# Supplementary Note: Mutations in an Antibody Fv Against a DUF1659 Domain-Containing Protein

One aspartate is the only charged residue in a target site otherwise made of nonpolar side chains and small polar ones. The target is a DUF1659 domain-containing protein from Clostridium, and the binder is an antibody Fv with two chains, VH and VL. Structures and binding outcomes alike are computed from modelled complexes of the two partners; none has been measured.

Target sequence: MPAETSLVSKSLILEIENGTKSSGEILYRKKTFSGLNPNATPEDLLVVAKAIKAVLADNTGRFLESDLSELIEV

Starting design: VH: QVQLVQSGAEVKKPGSSVKVSCKASGGIFSKYAFSWVRQAPGQGLEWMGGIIGFDGTTNYAQKFQGRVTITADESTSTAYMELSSLRSEDTAVYYCARDSPLTAFLAFWGQGTLVTVSS VL: DIVMTQSPDSLAVSLGERATINCKSSQSLLNSKFGLNQLAWYQQKPGQPPKLLIYWAFARASGVPDRFSGSGSGTDFTLTISSLQAEDVAVYYCQQYYSTPYTFGQGTKVEIK

Folding the sequences together gives this model.
């Protein structure tokens, strides 16, 4: 049975430094910016992420995209 | 490499229409939005409207509502702006520019198209 | 419509000196979701299309020299050229992209004194 996905929404996630373990491993918490236009490009998301990073007091880790898609029988 | 190439200059009579093209290369056309901005001789920049490449959603400045039509053809990666009922004050350079749905600043601009409206 | 007002209308600055251009919007340009101001600056030289310099009020576009900087928040914004060069003679525009229509300031012409 053929199926497709249809992208419904995107979220931008910034990893924010949140202390260290005794091993020296850096701990991260996530800050999520949800409900973004599903047509936002990776370039758009990076532009926004870098701008947010520049105004944050804390260091950041990775910039992540989280996608929500609908499964559709076709 | 992003490139926006516009159609050539036009001379028009009052009351007629003009349609300016903007061919885009570099990137996926449907992922971007396109804006049209004009500049009368010696004057500032004026945003006219835009179109989202993937679904054809348009938005027009109220000043041009009813006279401007912005369209896009994904198969040729070309955006169009048509302005009707031309007057001498519509003499300007017309620019297309690319933005995106999330970040609407205009990073890439066409070379501009001079439209002269004269009797 | 959001009105964008630049000052001064023209500015003459000696080579190597600082040029400062102000831009005021009729309402706040702060995007509450991201905490970022939706304000851009463009440079336009005679016979050329505008060129993006600054976006989000402070971020330099690719290839823009360090002497260009943007600052401000809410309704008040500034473009600074720290050491004016001959190639910086141009007209400068601010633009809001907070809401349609995405209006421009009237422009500021920068010349060498």
């Amino acid at each position: 049975m053929p199926a497709e996905t249809s992208l419904v929404s995107k979220s931008l996630i910034l990893e924010i430094e949140n202390g260290t373990k005794s091993s020296g491993e850096i701990l991260y918490r996530k800050k999520t910016f949800s409900g973004l236009n599903p047509n936002a490009t990776p370039e758009d998301l990076l532009v926004v992420a870098k701008a947010i990073k520049a105004v944050l007091a804390d260091n950041t880790g990775r910039f992540l995209e989280s996608d929500l898609s609908e499964l559709i029988e076709v | 490499q992003v490139q926006l190439v516009q159609s050539g200059a036009e001379v028009k009579k009052p009351g007629s229409s003009v349609k300016v093209s903007c061919k885009a290369s570099g990137g996926i056309f449907s992922k971007y939005a396109f804006s049209w901005v004009r500049q009368a001789p010696g004057q500032g920049l004026e945003w006219m409207g835009g179109i989202i490449g993937f679904d054809g959603t348009t938005n027009y400045a109220q000043k041009f509502q009813g006279r401007v039509t912005i369209t896009a053809d994904e198969s040729t990666s070309t955006a169009y702006m048509e302005l009707s009922s031309l007057r001498s004050e519509d003499t300007a350079v017309y620019y297309c520019a690319r933005d995106s749905p999330l970040t609407a600043f205009l990073a890439f601009w066409g070379q501009g198209t001079l439209v002269t409206v004269s009797s | 419509d959001i009105v964008m007002t630049q000052s001064p209308d023209s500015l003459a600055v000696s080579l190597g000196e600082r040029a400062t251009i102000n831009c005021k919007s009729s309402q706040s340009l702060l995007n509450s979701k991201f905490g970022l101001n939706q304000l851009a600056w463009y440079q336009q030289k005679p016979g050329q299309p505008p060129k993006l310099l600054i976006y989000w009020a402070f971020a330099r576009a690719s290839g823009v020299p360090d002497r260009f900087s943007g600052s401000g928040s809410g309704t008040d914004f500034t473009l600074t050229i720290s050491s004016l060069q001959a190639e910086d003679v141009a007209v400068y525009y601010c633009q809001q992209y907070y809401s349609t229509p995405y209006t421009f300031g009237q422009g500021t012409k920068v010349e060498i004194k």

Numbering runs sequentially along each chain. The aspartate is target D44, at the start of a helix that also presents L45, V47, V48, A51, I52, A54 and V55. Beside it lie strand residue F33 and the loop residues S34, L36, N37, P38, N39, A40 and T41. In the starting model, VH covers D44 and the asparagine loop, while VL covers the nonpolar helix face. This design is the first current lead.

## Step 1: VH S100K/P101Y with VL L36D

These mutations alter two CDR-H3 residues and one in CDR-L1. The set is far inferior by the computed score, and the current lead stays. Before the change, VH S100 hydrogen-bonds to target D44, VH P101 packs against N37, and VL L36 packs against A51 and I52. The variant's pose is too uncertain to read new contacts. A charged aspartate probably suits the nonpolar A51/I52 patch poorly, though the set does not isolate it.

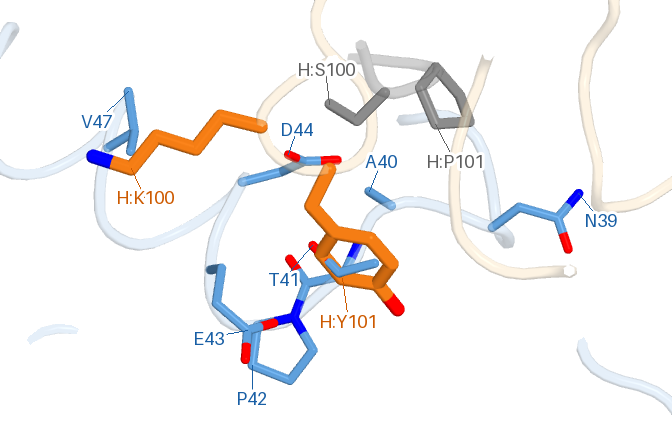
VH S100K/P101Y, with the old side chains gray, the new ones orange and target residues including N39, D44 and V47 blue, laid onto the earlier pose. These views use one predicted model apiece and draw its polar contacts as dashes; the discussion ignores those that don't recur across predictions.

## Step 2: VH F54V/S100A/P101A

One CDR-H2 and two CDR-H3 side chains become smaller. The result is a plain predicted loss, so the current lead is unchanged. VH F54 had packed on target N39, S100 had hydrogen-bonded to D44, and P101 had lain against N37. No reliable pose shows what replaces those contacts. Less side-chain surface over the loop may contribute, but the three mutations cannot be separated.

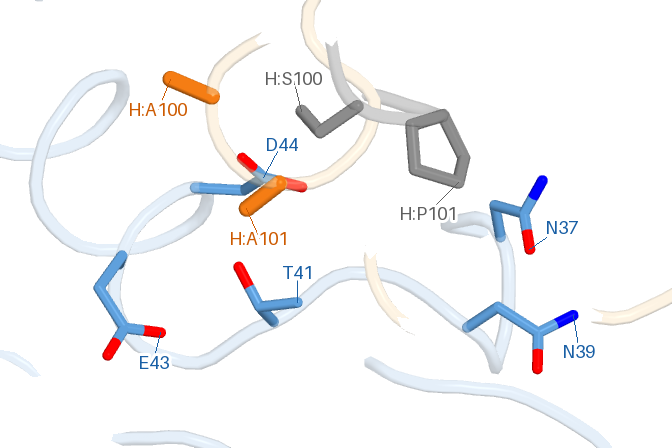
VH S100A/P101A laid onto the earlier pose, near target N37, N39 and D44.

## Step 3: VH Y32K/F54N/T103H

This set spans all three VH CDRs. It is predicted to be harmful, by a plain margin, and is not carried forward. VH Y32 has only marginal contact with target T41; F54 packs on N39, and T103 hydrogen-bonds to D44. The modelled variant is not placed confidently. Exchanging aromatic F54 for a small polar asparagine probably sacrifices packing, although either other mutation could also matter.

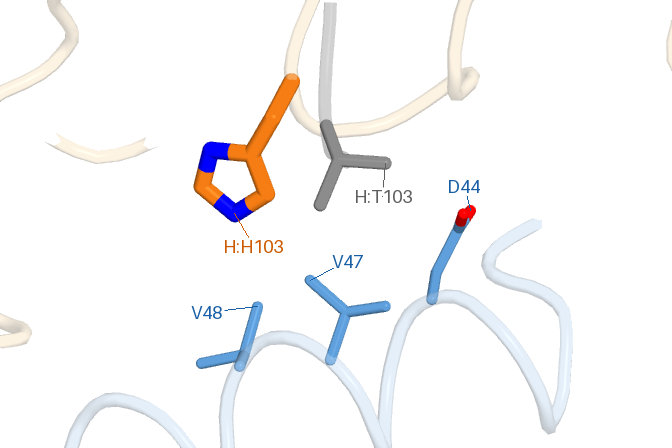
VH T103H laid onto the earlier pose, near target D44, V47 and V48.

## Step 4: VH S100A/P101L with VL Y55Q

Two CDR-H3 mutations join one in the VL framework. Together they bring a large predicted loss, and the current lead remains. VH S100 and P101 start with their contacts to target D44 and N37, while VL Y55 packs on V47. Their replacements have no dependable modelled contacts. Glutamine lacks tyrosine's aromatic ring, a likely disadvantage beside V47, but the loss belongs to the whole set.

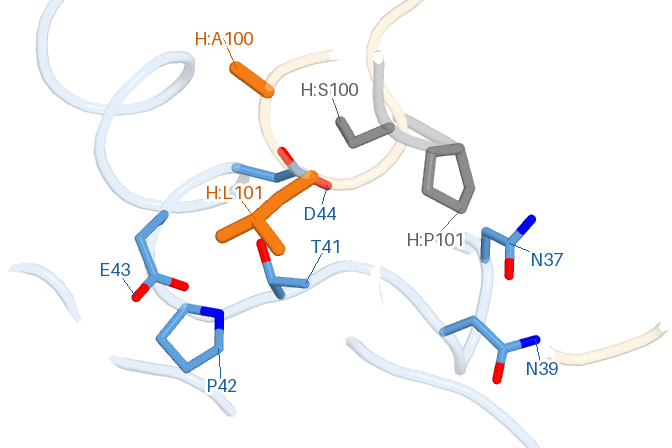
VH S100A/P101L laid onto the earlier pose, near target N37, N39 and D44.

## Step 5: VH S100T with VL L36Y/F58V

The mutations fall in CDR-H3, CDR-L1 and CDR-L2. By the computed score the variant is far inferior, leaving the current lead in place. VH S100 hydrogen-bonds to target D44; VL L36 packs on A51 and I52, and VL F58 covers A51, A54 and V55. The new arrangement is not resolved with confidence. Valine offers less nonpolar surface than F58, which may weaken packing, but no single mutation is isolated.

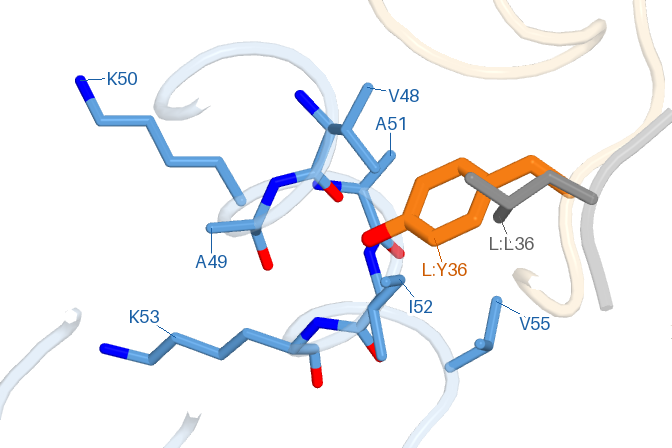
VL L36Y laid onto the earlier pose, near target V48, A51, I52 and V55.

## Step 6: VL K33Q/Q38S/T100L

Two CDR-L1 residues and one CDR-L3 residue change. This set is predicted to be helpful, by a plain margin, and becomes the current lead. VL K33 hydrogen-bonds to the backbone of target S34, and Q33 keeps that bond. Neither the old nor the new residues at VL 38 and 100 hold steady target contacts. Glutamine is polar without lysine's charge, so it can still serve the S34 backbone, but the listed contacts do not explain the improvement.

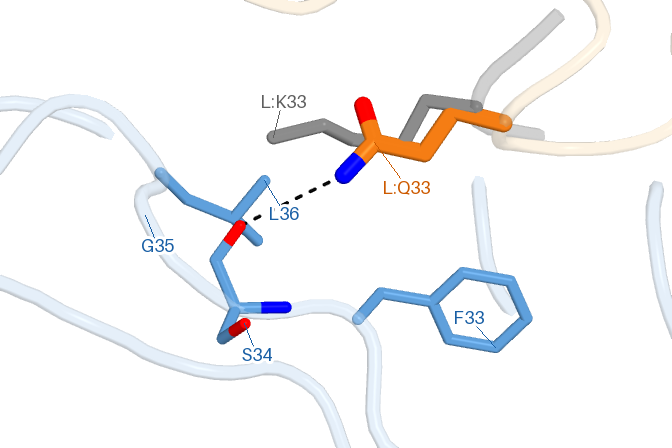
VL K33Q near target F33, S34, G35 and L36.

## Step 7: VH F54Y with VL L36F/Y55L

One CDR-H2 aromatic is exchanged for another, alongside two VL mutations. The combination is far inferior by the computed score, and the Step 6 design stays as the current lead. VH F54 packs on target N39, VL L36 on A51 and I52, and VL Y55 on V47. The variant's own contacts remain uncertain. The bulkier phenylalanine at VL 36 may fit poorly against the helix; the bundle leaves each mutation's share open.

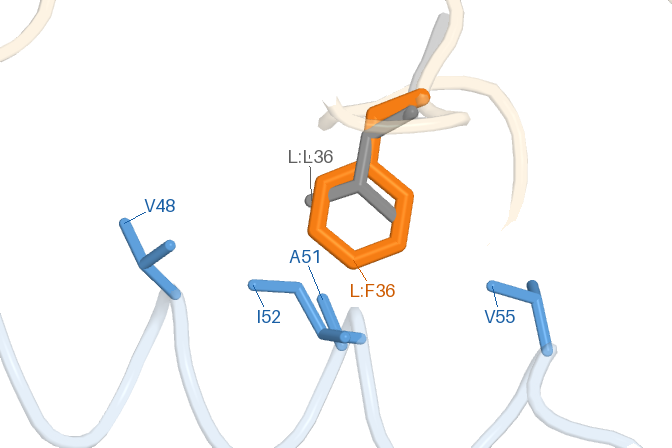
VL L36F laid onto the earlier pose, near target V48, A51, I52 and V55.

## Step 8: VH A33Y/F54Y/D99S

F54Y returns, now with a CDR-H1 and a CDR-H3 mutation. This time there is a plain predicted gain, and the set is carried forward. VH A33 has no steady target contact, whereas Y33 hydrogen-bonds to target N37. Y54 keeps F54's packing on N39 and adds a hydrogen bond to N37. Position 99 lacks steady contact before and after.

Nearby, VH S100 exchanges its hydrogen bond to D44 for packing, while the backbones of L102 and T103 gain hydrogen bonds to D44. Tyrosine's mixed aromatic and polar character plausibly suits the asparagine loop, but credit cannot be divided among the three mutations.

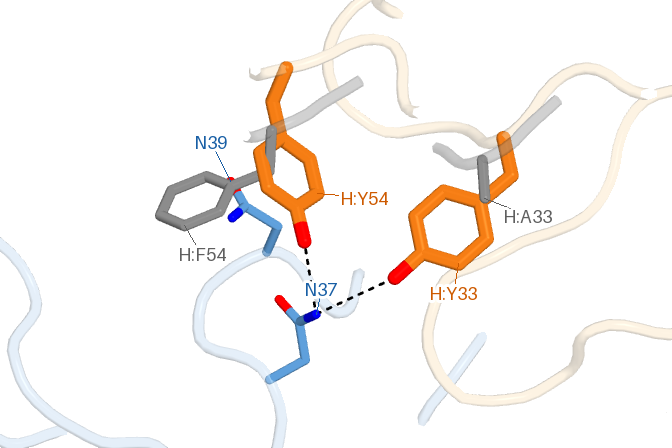
VH A33Y/F54Y near target N37 and N39.

## Step 9: VL F34Y

This single mutation adds a hydroxyl to a CDR-L1 aromatic ring. It is inferior by the computed score, a plain loss, so F34 remains in the current lead. Both phenylalanine and tyrosine pack on target F33, L36, V48 and I52. The unchanged contact list does not account for the outcome; the added polarity may be unwelcome among these nonpolar residues.

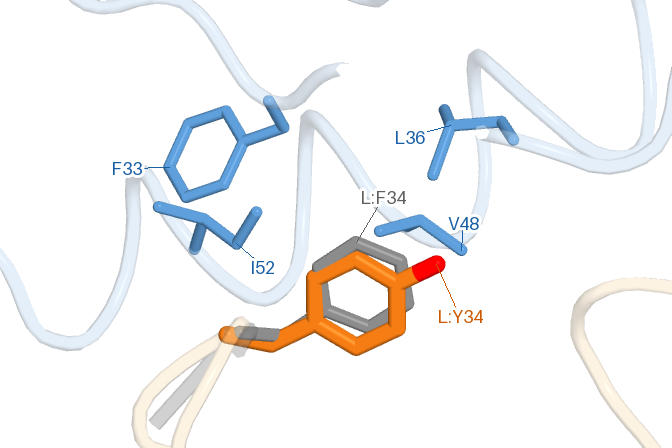
VL F34Y near target F33, L36, V48 and I52.

## Step 10: VH L102F

A branched CDR-H3 side chain becomes a larger aromatic one. The mutation is predicted to be strongly harmful and is not kept. Both residues pack on target L36, A40, D44, L45 and V48, but F102 lacks the backbone hydrogen bond to D44 that L102 makes.

Elsewhere in VH, K31 loses its packing on T41, and Y33 and Y54 lose their hydrogen bonds to N37. S100 regains a hydrogen bond to D44, without rescuing the prediction. The bulkier ring probably disturbs the surrounding fit.

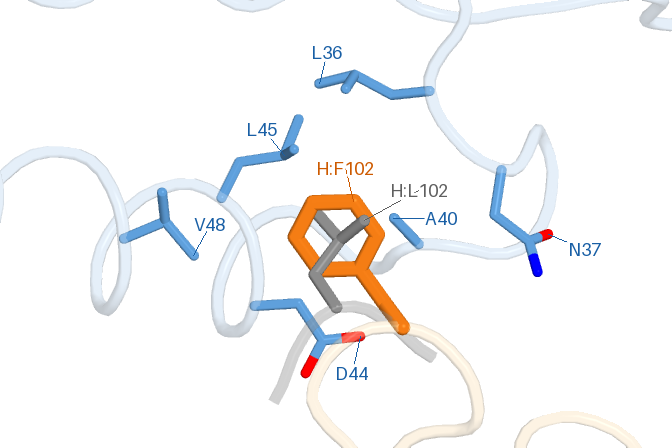
VH L102F near target L36, A40, D44, L45 and V48.

## Step 11: VH F105L with VL G35P/L36Y

The set pairs a CDR-H3 mutation with two neighbours in CDR-L1. It carries a large predicted loss, and the current lead holds. VH F105 packs on target V47; VL G35 only grazes V55, while VL L36 packs on A51, I52 and V55. No trustworthy replacement contacts emerge. Proline's restricted backbone may not suit the loop at position 35, but the other two mutations could be equally responsible.

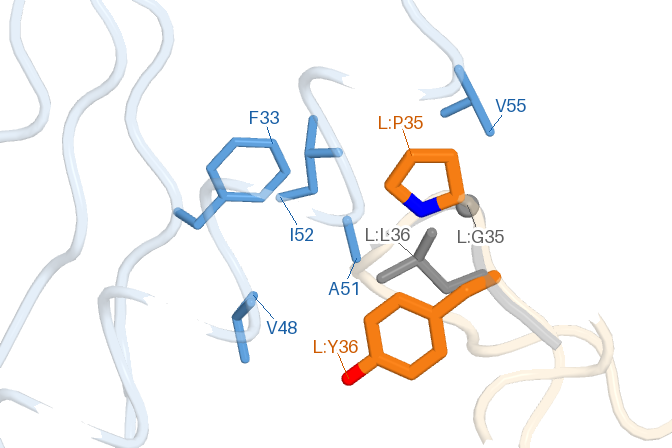
VL G35P/L36Y near target F33, V48, A51, I52 and V55.

## Step 12: VH T103S

This CDR-H3 mutation removes one methyl group and keeps the hydroxyl. It is superior by the computed score, a plain gain, and S103 enters the current lead. T103 hydrogen-bonds to target D44 through both its side chain and its backbone, and packs on V47. S103 makes only slight contact with D44, V47 and V48. The improvement therefore comes despite fewer listed contacts, which do not explain it; a smaller residue may simply be easier to accommodate.

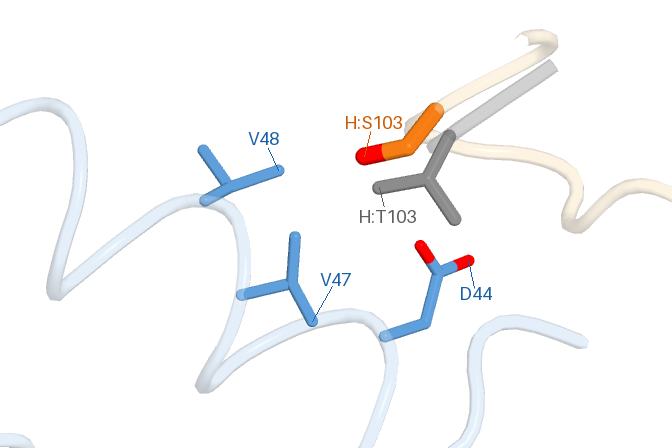
VH T103S near target D44, V47 and V48.

## Step 13: VH K31N/Y33A/S103L

Two CDR-H1 residues and the new serine change together. The outcome is a large predicted loss, with the current lead retained. VH K31 hydrogen-bonds to target N39 and packs on N39 and T41, while Y33 hydrogen-bonds to N37. S103 has only slight contacts. The variant's contacts cannot be assigned confidently. The shorter side chains at 31 and 33 may reach the loop less well, though S103L is not excluded as the cause.

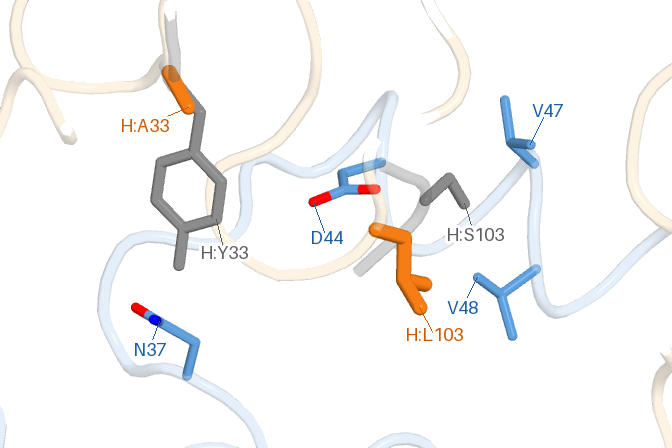
VH Y33A/S103L laid onto the earlier pose, near target N37, D44, V47 and V48.

## Step 14: VL F34T

Here the CDR-L1 aromatic becomes a small polar residue. Taken alone, the mutation is far inferior by the computed score and is left behind. F34 packs on target F33, L36, V48 and I52; threonine's position is not modelled reliably. Loss of the large nonpolar ring is the likely reason, consistent with the milder penalty for F34Y, which keeps a ring but adds polarity.

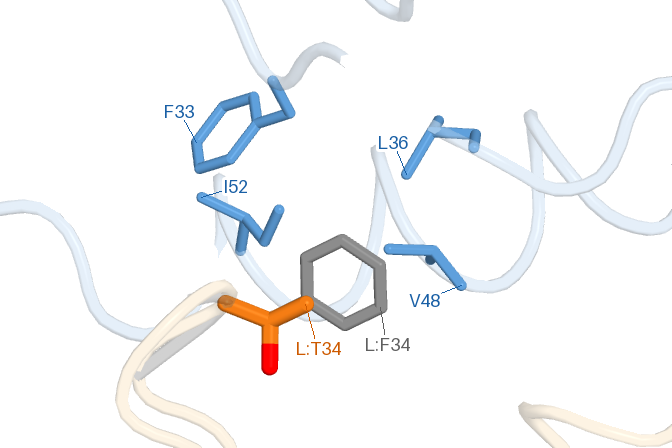
VL F34T laid onto the earlier pose, near target F33, L36, V48 and I52.

## Step 15: VH Y33Q/Y54A/L102H

One residue changes in each VH CDR. The set is predicted to be harmful by a large margin, so the current lead persists. Y33 hydrogen-bonds to target N37, and Y54 packs on N39. L102 packs on L36, A40, D44, L45 and V48, with its backbone hydrogen-bonded to D44. The replacement pose is uncertain. Histidine is more polar than leucine and probably suits the nonpolar part of this pocket less well, but the effects remain combined.

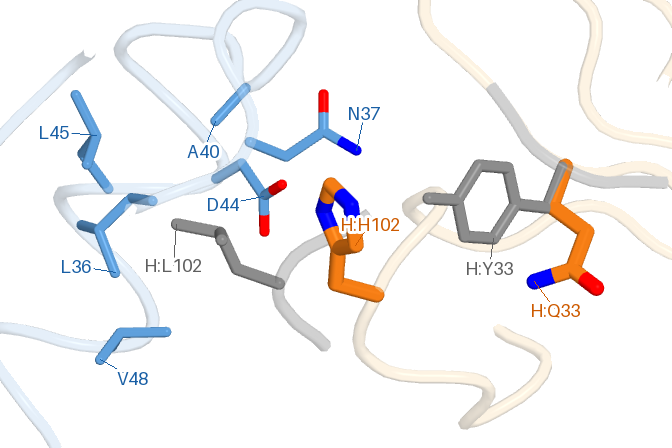
VH Y33Q/L102H laid onto the earlier pose, near target L36, N37, A40, D44, L45 and V48.

## Step 16: VH Y33F

This mutation removes only the hydroxyl from the CDR-H1 tyrosine. It is predicted to be harmless, with the score essentially unchanged, and Y33 stays in the current lead. Y33 hydrogen-bonds to target N37; F33 has no steady target contact. That bond therefore appears to add little to the prediction, perhaps because an aromatic residue is sufficient here.

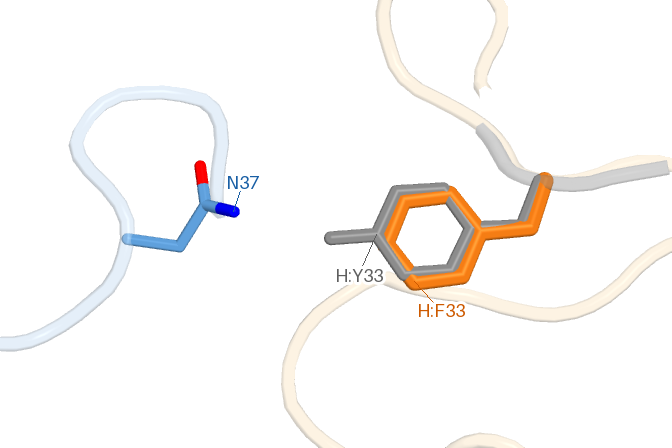
VH Y33F near target N37.

## The Resulting Design

The overall best is the design established at Step 12. It combines VH A33Y/F54Y/D99S/T103S with VL K33Q/Q38S/T100L and is predicted to be far superior to the starting design, with a confidently modelled interface.

Final design: VH: QVQLVQSGAEVKKPGSSVKVSCKASGGIFSKYYFSWVRQAPGQGLEWMGGIIGYDGTTNYAQKFQGRVTITADESTSTAYMELSSLRSEDTAVYYCARSSPLSAFLAFWGQGTLVTVSS VL: DIVMTQSPDSLAVSLGERATINCKSSQSLLNSQFGLNSLAWYQQKPGQPPKLLIYWAFARASGVPDRFSGSGSGTDFTLTISSLQAEDVAVYYCQQYYSLPYTFGQGTKVEIK

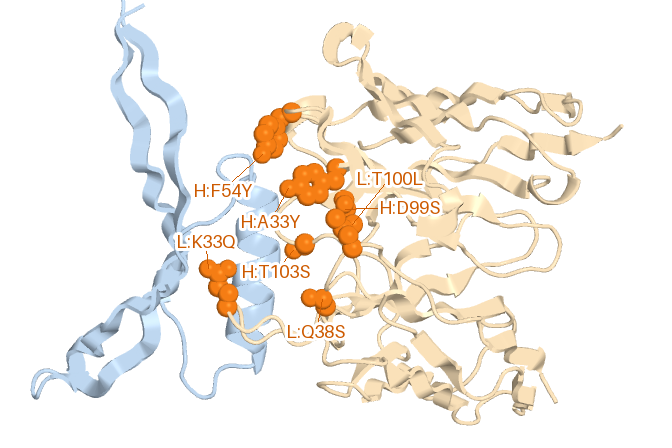
The whole final complex, with the target pale blue, the binder pale orange and the side chains that differ from the start shown as orange spheres.

## What This Target Wants from a Binder

The predictions most clearly favor a nonpolar aromatic at VL 34, against target F33, L36, V48 and I52: both tyrosine and threonine lose there as single mutations. They also favor leucine at VH 102, where phenylalanine alone is strongly harmful. Histidine appears only in a losing set.

Around D44, a small residue at VH 103 is favored, with serine ahead of threonine. A direct hydrogen bond from VH S100 is not a reliable guide, since the improved design of Step 8 loses it. At the asparagine loop, VH Y33 and Y54 belong to a favorable set, but the hydroxyl of Y33 seems dispensable.

Along the helix, VL L36, Y55 and F58 and VH F105 supply nonpolar or aromatic packing. Changes to them appear only in losing combinations, so keeping them is prudent rather than proven. The same caution covers VH K31 and P101. VL W56 packs on A51 but is never varied. At VL 33, a polar side chain that reaches the S34 backbone is compatible with improvement.

What the predictions advise against is polarity at VL 34 and extra bulk at VH 102. Contact counting alone is also a poor guide: T103S improves the prediction with fewer contacts, and F34Y worsens it with the same ones.